# Pairing a minibinder with the edge of a YraN family protein

The edge of a β-strand poses a double chemical problem. Its backbone offers hydrogen bonds only to a partner held in register, while the side chains around it mix nonpolar surface with charged groups that are costly to strip of water. Such an edge, flanked by helices, formed the site on this target, a YraN family protein from Oscillospiraceae. The binder was an 83-residue miniprotein.

Target sequence: MRKGKVPNNSSGVVGELVAAKELQAHGFEILCRNYHTRFGEIDIIVKDSLYIIFVEVKTRETGSLSHPFEAITSAKQKKIILAAQDYLQNNPSNLQPRFDAIAVITEKGKVESVTHLENAFMA

Starting binder sequence: MKERKEKIIKLFKKALNENPEAKKFLEEEFKKQGLNIDEWEIDEDAEDILPNEIKVKKGDITARFYFSDDILKEVEKLMGVKL

This is the structural model for those sequences.
């Protein structure tokens, strides 16, 4: 669950910051965060030498009713794919597209685990 | 640094294969994300991992599992070791 109550959507922001740090620690270059289109949103876009990677981040507090990777439904996948297509039209790339997911689990406001699932779904 | 990564990999592999209490603890940690640990194998040859991280695989699918110091300490406790 989110760390305290704030006026804006800060729990997703904390999870995305954690995910961004994890990605950077592995040498990925962050190209964009919070890419928003009329079709959907992409939380983080990164690249390495082979791939341009569209990353969905889900954050959950321990004891949450839903598990993060289960929340990436077929409908959500379609929205992410459309947003990625929009990004690539505006930012052409020779790299192979890839769709990853990152789950951030917190307990009492502290990060307990981060799981990075490569190739979570395909376009 | 390299030696610690190898010790962590060995510790988690022993936990999953040889210690029912430690395995159950790790099963619950993976289940929090919606993952079934029995479907995944620890990548013993992973070289691009961070401290407090293991790499697991299921066929062609790869996941990187970062765990807090609290998780590591609980595994150490259940296994009767300290890294």
């Amino acid at each position: 669950m989110r760390k305290g109550k704030v006026p804006n959507n800060s729990s997703g922001v904390v999870g995305e910051l954690v995910a961004a740090k994890e990605l950077q620690a592995h040498g990925f270059e962050i190209l964009c965060r919070n890419y928003h289109t009329r079709f959907g949103e992409i939380d983080i876009i990164v690249k390495d030498s082979l791939y341009i990677i569209f990353v969905e981040v889900k954050t959950r507090e321990t004891g949450s009713l839903s598990h993060p990777f289960e929340a990436i439904t077929s409908a959500k996948q379609k929205k992410i794919i459309l947003a990625a297509q929009d990004y690539l039209q505006n930012n052409p790339s020779n790299l192979q597209p890839r769709f990853d997911a990152i789950a951030v689990i917190t307990e009492k406001g502290k990060v307990e685990s981060v799981t990075h699932l490569e190739n979570a779904f395909m376009a | 640094m390299k030696e610690r990564k190898e010790k962590i990999i060995k510790l988690f592999k022993k936990a999953l294969n040889e210690n029912p209490e430690a395995k159950k603890f790790l099963e619950e940690e993976f289940k929090k994300q919606g993952l079934n640990i029995d479907e995944w194998e620890i990548d013993e040859d992973a070289e691009d991992i961070l401290p407090n991280e293991i790499k697991v695989k299921k066929g062609d699918i790869t996941a990187r599992f970062y765990f807090s110091d609290d998780i590591l300490k609980e595994v150490e406790k259940l296994m009767g070791v300290k890294l």

All structures and effects on binding described here were computed, not measured.

In the starting model, the binder's second strand paired with target E112, V114, H116 and E118. Its second helix set Q33 against target F69, A103 and I105, and a loop laid L50 over target A25 and H26. Each step made one or more replacements in the working design, the best sequence found up to that point, and was judged against it.

## The pairing strand and the third helix

In the I71T variant, the predicted interaction with the target was greatly weakened. Binder I71, in the third helix, had rested against target E112, and with threonine the complex could not be modelled reliably. The smaller, more polar side chain may have given too little nonpolar cover. Isoleucine was kept.

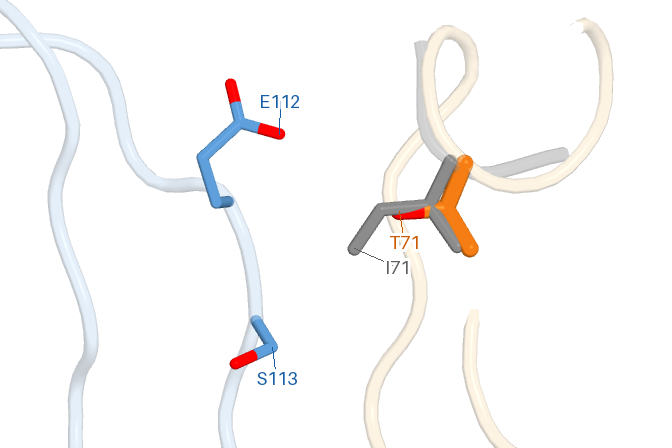
I71T beside target E112 and S113, with the old side chain gray, the new one orange and target residues blue. Throughout, dashed lines are the polar contacts of just the one model drawn; the text counts only contacts that most of the models share.

F67M was predicted to be a strongly affinity-reducing change. Binder F67, on the second strand, had only grazed target E112, yet the methionine variant found no dependable placement. So slight a contact did not explain the loss, although the ring may have supported the binder's own fold. Phenylalanine stayed.

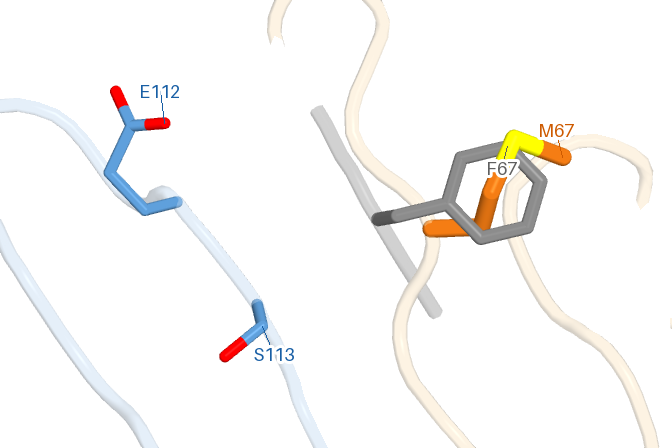
F67M near target E112 and S113.

Against the working design, I61Q was computed to bind much more strongly. Isoleucine, early in the second strand, had merely brushed target L117 and E118. Glutamine lay against L117 and hydrogen-bonded to the backbone of target N119, though binder D48 lost its backbone bond to target H26. The side chain probably suited this spot because it combines a nonpolar stem with a polar tip. I61Q entered the working design.

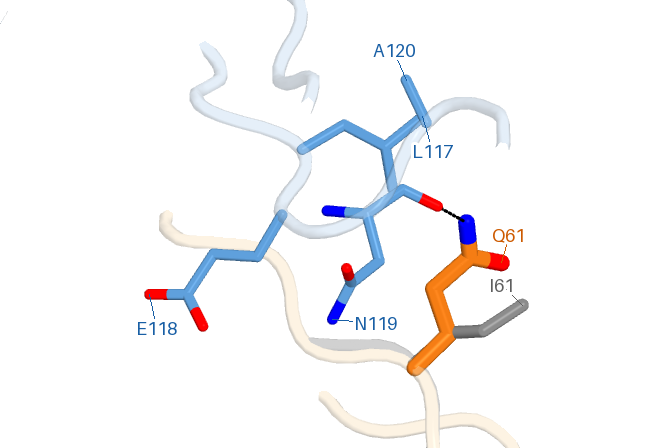
I61Q with target L117, E118, N119 and A120.

## Around target H26 and T115

Taken on its own, R64Y appeared to disfavor binding heavily in the prediction. Binder R64, mid-strand, had contacted and hydrogen-bonded to target H26, formed a salt bridge with E118 and paired its backbone with H116. The variant docked differently, with tyrosine against target R33 and N34. The comparison therefore said little about how tyrosine would fit the original site. Arginine was retained.

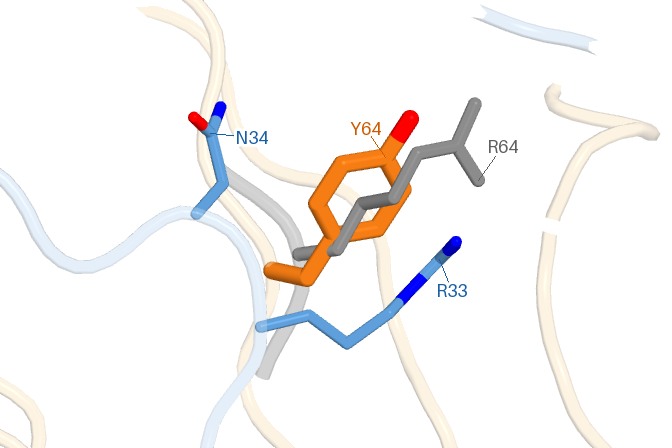
R64Y with target R33 and N34.

For L50E, predicted affinity fell steeply. The binder's loop leucine had covered target A25 and H26, whereas glutamate kept only the H26 contact, and binder Q61 also came away from target L117. A carboxylate was probably a poor match for alanine's methyl group, particularly with the acidic target E22 nearby. Leucine remained.

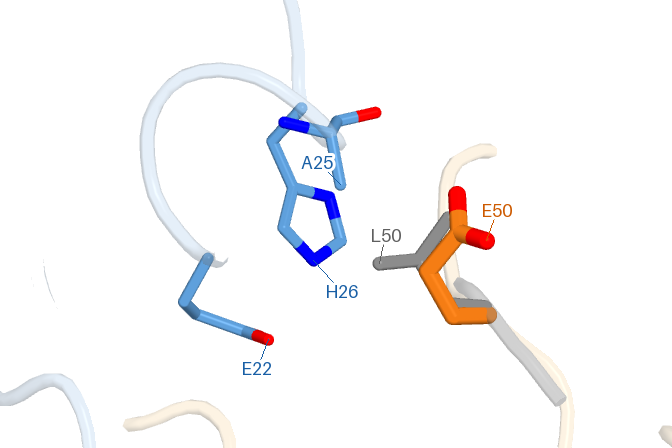
L50E against target E22, A25 and H26.

The modelled affinity of F65H probably stayed level with that of the working design. On the binder's second strand, a phenyl ring touching target S113 gave way to an imidazole hydrogen-bonded to target T115. The polar contact seemed to compensate for the lost packing, and the replacement was not adopted at this step.

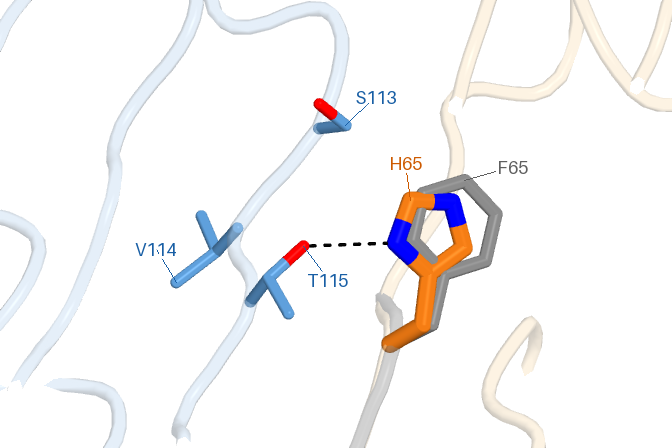
F65H alongside target S113, V114 and T115.

## The loops and strand flanks

With L50F, Q61L and S68R together, the computed interaction was severely weakened. No credible complex emerged. Binder position 50 had gained bulk over target A25, and position 61 had lost the amide that reached target N119. Just past the strand, a long arginine had displaced the small serine that hydrogen-bonded to target E112. Any of these could have been responsible, and none was kept.

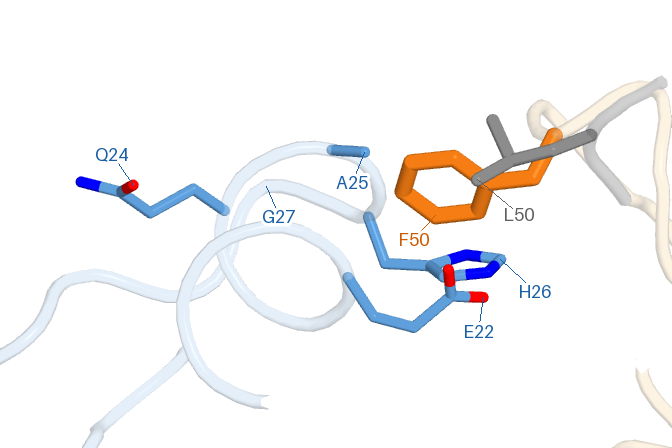
L50F near target E22, A25 and H26.

F67Y was a markedly affinity-reducing change in the prediction. Binder F67 had only skirted target E112 and S113, but one added hydroxyl left the docking uncertain. As with methionine, the contacts offered no explanation, and the working design was unchanged.

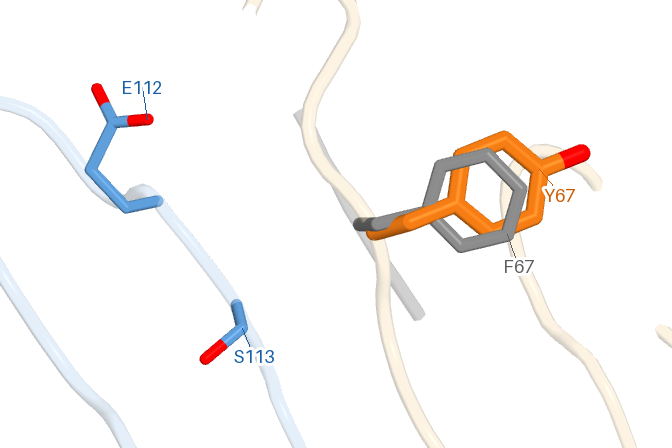
F67Y beside target E112 and S113.

K32P, L50H and D70N together were predicted to be much weaker than the working design. Binder H50 still covered target A25 and H26 and added a hydrogen bond to H26. In the second helix, however, P32 loosened the contact lysine had made with target I105, and proline, lacking a backbone NH, may have distorted the helix. In the third helix, N70 removed a possible repulsion from target E112 but also the salt bridge to target K110. The effects could not be separated, and the set was discarded.

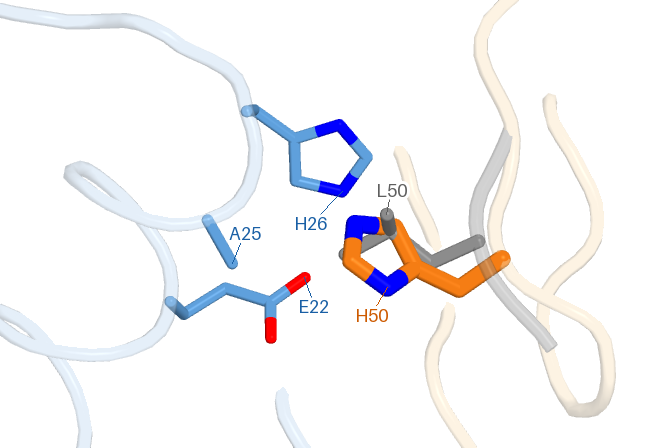
L50H with target E22, A25 and H26.

Taken together, E53V, Q61E and Y66F appeared to disfavor binding strongly in the model. The variant had no trustworthy position on the target. Binder E53, on the first strand, had hydrogen-bonded to target H26, which a valine side chain cannot do. Glutamate at 61 replaced a neutral amide with a charge, and phenylalanine at 66 removed the hydroxyl from a ring lying on target V114. No single cause could be assigned, and all were dropped.

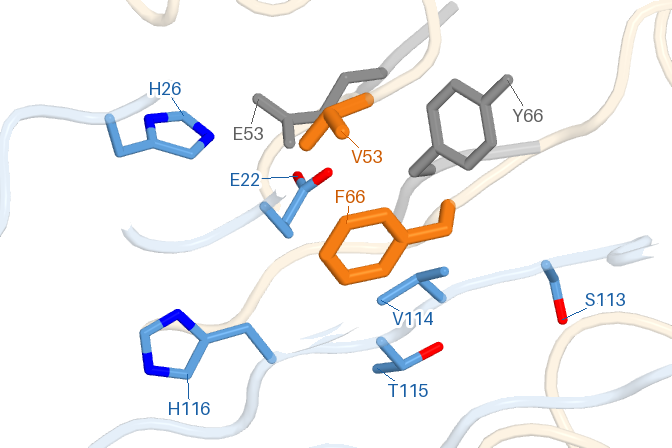
Y66F and E53V with target E22, H26, V114 and H116.

For the combination of Q61E, S68D and D70I, expected affinity fell sharply. The binding geometry was again unresolved. Binder E61 could not donate a side-chain hydrogen bond to the target backbone, D68 would put a negative charge beside target E112, and I70 could not form a salt bridge with target K110. Each was a plausible liability, and none was carried forward.

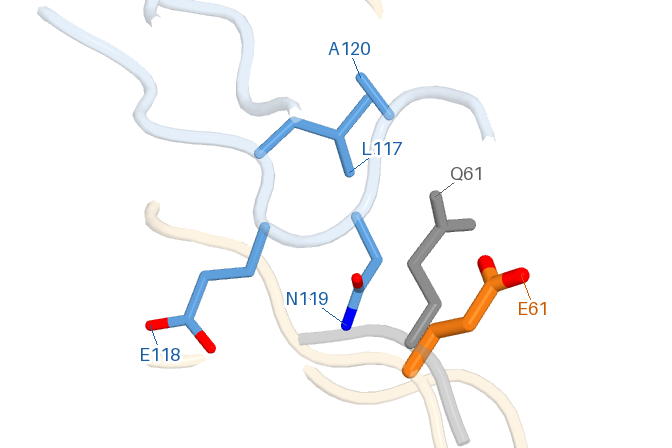
Q61E near target L117, E118 and N119.

The predicted affinity of E53W probably sank far below that of the working design. Binder E53 sat near the similarly charged target E22, so removing its charge might have helped, but the tryptophan variant could not be placed with confidence. Loss of glutamate's hydrogen bond to target H26, the indole's bulk, or both may have outweighed any relief. Glutamate was kept.

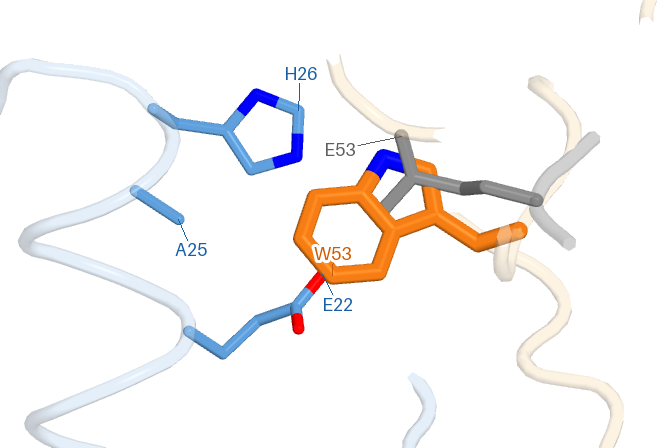
E53W beside target E22, A25 and H26.

In the variant carrying K32W, D48Y and S68N, the predicted interaction was greatly weakened. Large rings replaced binder K32, which lay on target I105, and the loop residue D48, at the fringe of target H26. Asparagine enlarged the side chain facing target E112. Crowding was possible, but without a reliable complex it could not be located. The working design stood.

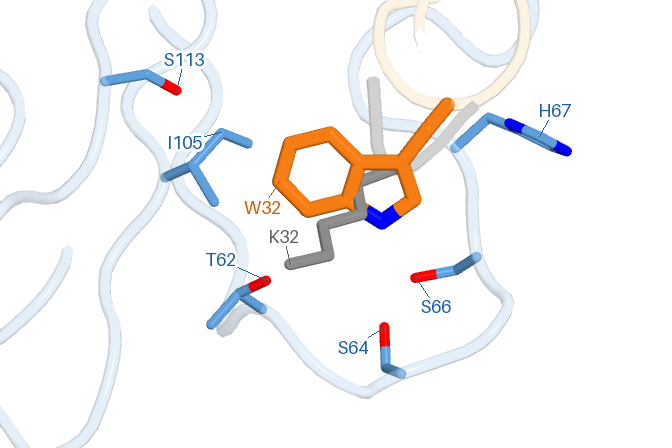
K32W among target T62, H67, I105 and S113.

R64S was computed to be a strongly affinity-reducing change. The models did not settle on a convincing arrangement. Serine could in principle keep the binder's backbone pairing with target H116, but was probably too short to cover target H26 or reach E118 as arginine had. It was not adopted.

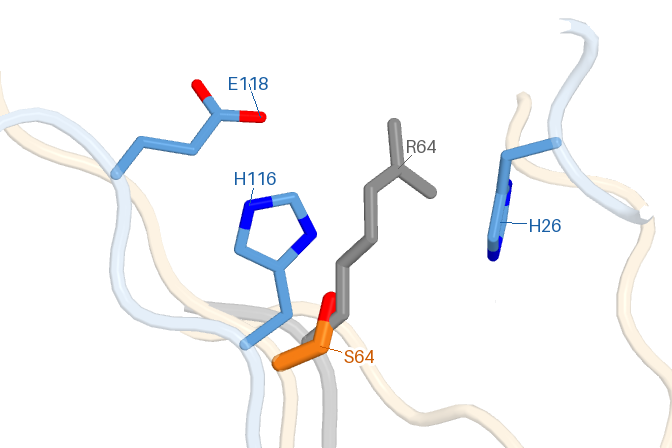
R64S with target H26, H116 and E118.

## The second helix and the strand face

Compared with the working design, Q33M was predicted to bind more strongly. Like glutamine, methionine in the binder's second helix kept a backbone hydrogen bond with target F69 and nestled against F69, A103, I105 and T115. It gave up the side-chain hydrogen bond to T115. A flexible thioether probably suited this largely nonpolar patch better than an amide, which is costly to desolvate. Q33M joined the working design.

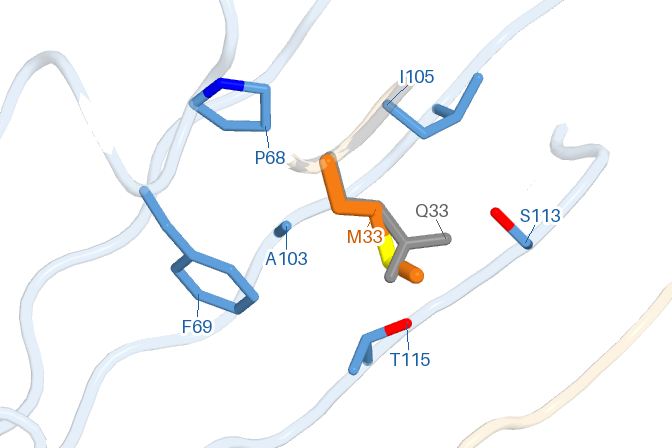
Q33M against target F69, A103, I105 and T115.

As a group, M33L, E53Y and S68A appeared to disfavor binding greatly in the prediction. Binder L33, shorter and branched, no longer reached target A103. Y53 made no lasting contact with the target, and A68 kept its backbone pairing with target E112 but lost serine's other hydrogen bonds there. Binder K32, L50 and A63 also lost packing against target I105, A25 and L117, respectively. New contacts from binder D60 and Q61 to target N119, and from Y66 to target H26, evidently did not compensate. The group was set aside.

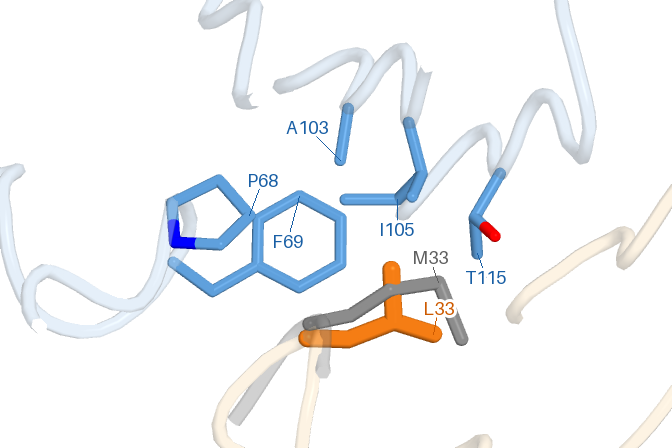
M33L with target F69, A103, I105 and T115.

When F67Y was tried in the design containing M33, predicted affinity fell steeply. This time the complex could be modelled, and binder Y67 only glanced off target E112, much as phenylalanine had. The repeated loss suggested a role for F67 that its target contacts did not reveal, and phenylalanine was retained.

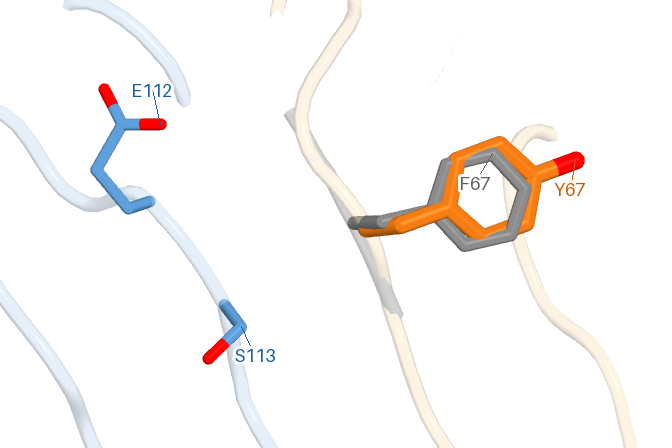
F67Y near target E112 and S113.

With K32L, R64Y and F65H combined, modelled affinity probably rose above that of the working design. Binder L32 preserved the backbone bond to target H67 and offered an uncharged side chain to I105. Y64 lay against target H26 and paired with H116, as R64 had; in the working design's model, arginine had by then lost its salt bridge to E118. Binder H65 traded contact with target S113 for a hydrogen bond to T115, while S68 lost one bond to the backbone of target E112.

All three replacements were adopted, though none could be credited individually. In an earlier background, F65H alone had been predicted to be neutral and R64Y alone very unfavorable, so the value of a replacement could depend on the sequence around it.

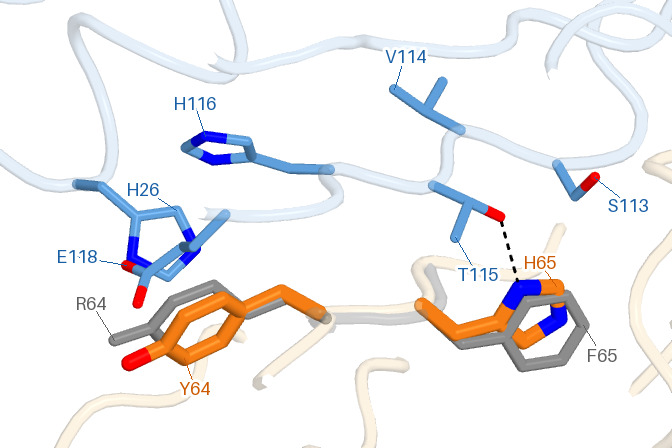
R64Y and F65H with target H26, S113, T115, H116 and E118.

## The assembled interface

The best design overall carried K32L, Q33M, I61Q, R64Y and F65H. Its interface was modelled with confidence, and it was predicted to bind far better than the starting sequence.

Final binder sequence: MKERKEKIIKLFKKALNENPEAKKFLEEEFKLMGLNIDEWEIDEDAEDILPNEIKVKKGDQTAYHYFSDDILKEVEKLMGVKL

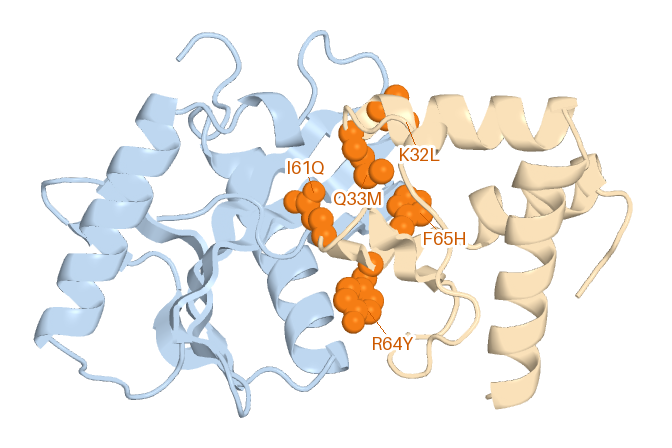
The whole final complex, with the target pale blue, the binder pale orange and side chains that differ from the start as orange spheres.

The predictions favored a binder whose backbone at positions 62, 64, 66 and 68 paired with target E118, H116, V114 and E112. Around that pairing, they favored methionine at binder position 33 for the patch of target F69, A103 and I105, and glutamine at 61 to lie on target L117 while bonding to the N119 backbone. Near target H26, the preferred binder residues were leucine at 50, glutamate at 53 and a large side chain at 64, either arginine or, in the final context, tyrosine. Binder position 65 accepted phenylalanine or histidine, and leucine at 32 was supported only in combination.

The predictions also favored keeping binder F67 and I71 as they were. Serine at 68 and aspartate at 70 looked safest, although they were only ever changed alongside other residues. The models argued against a negative charge at binder position 50, tryptophan at 53, serine at 64 and threonine at 71, and against treating a residue as expendable merely because it made little contact with the target.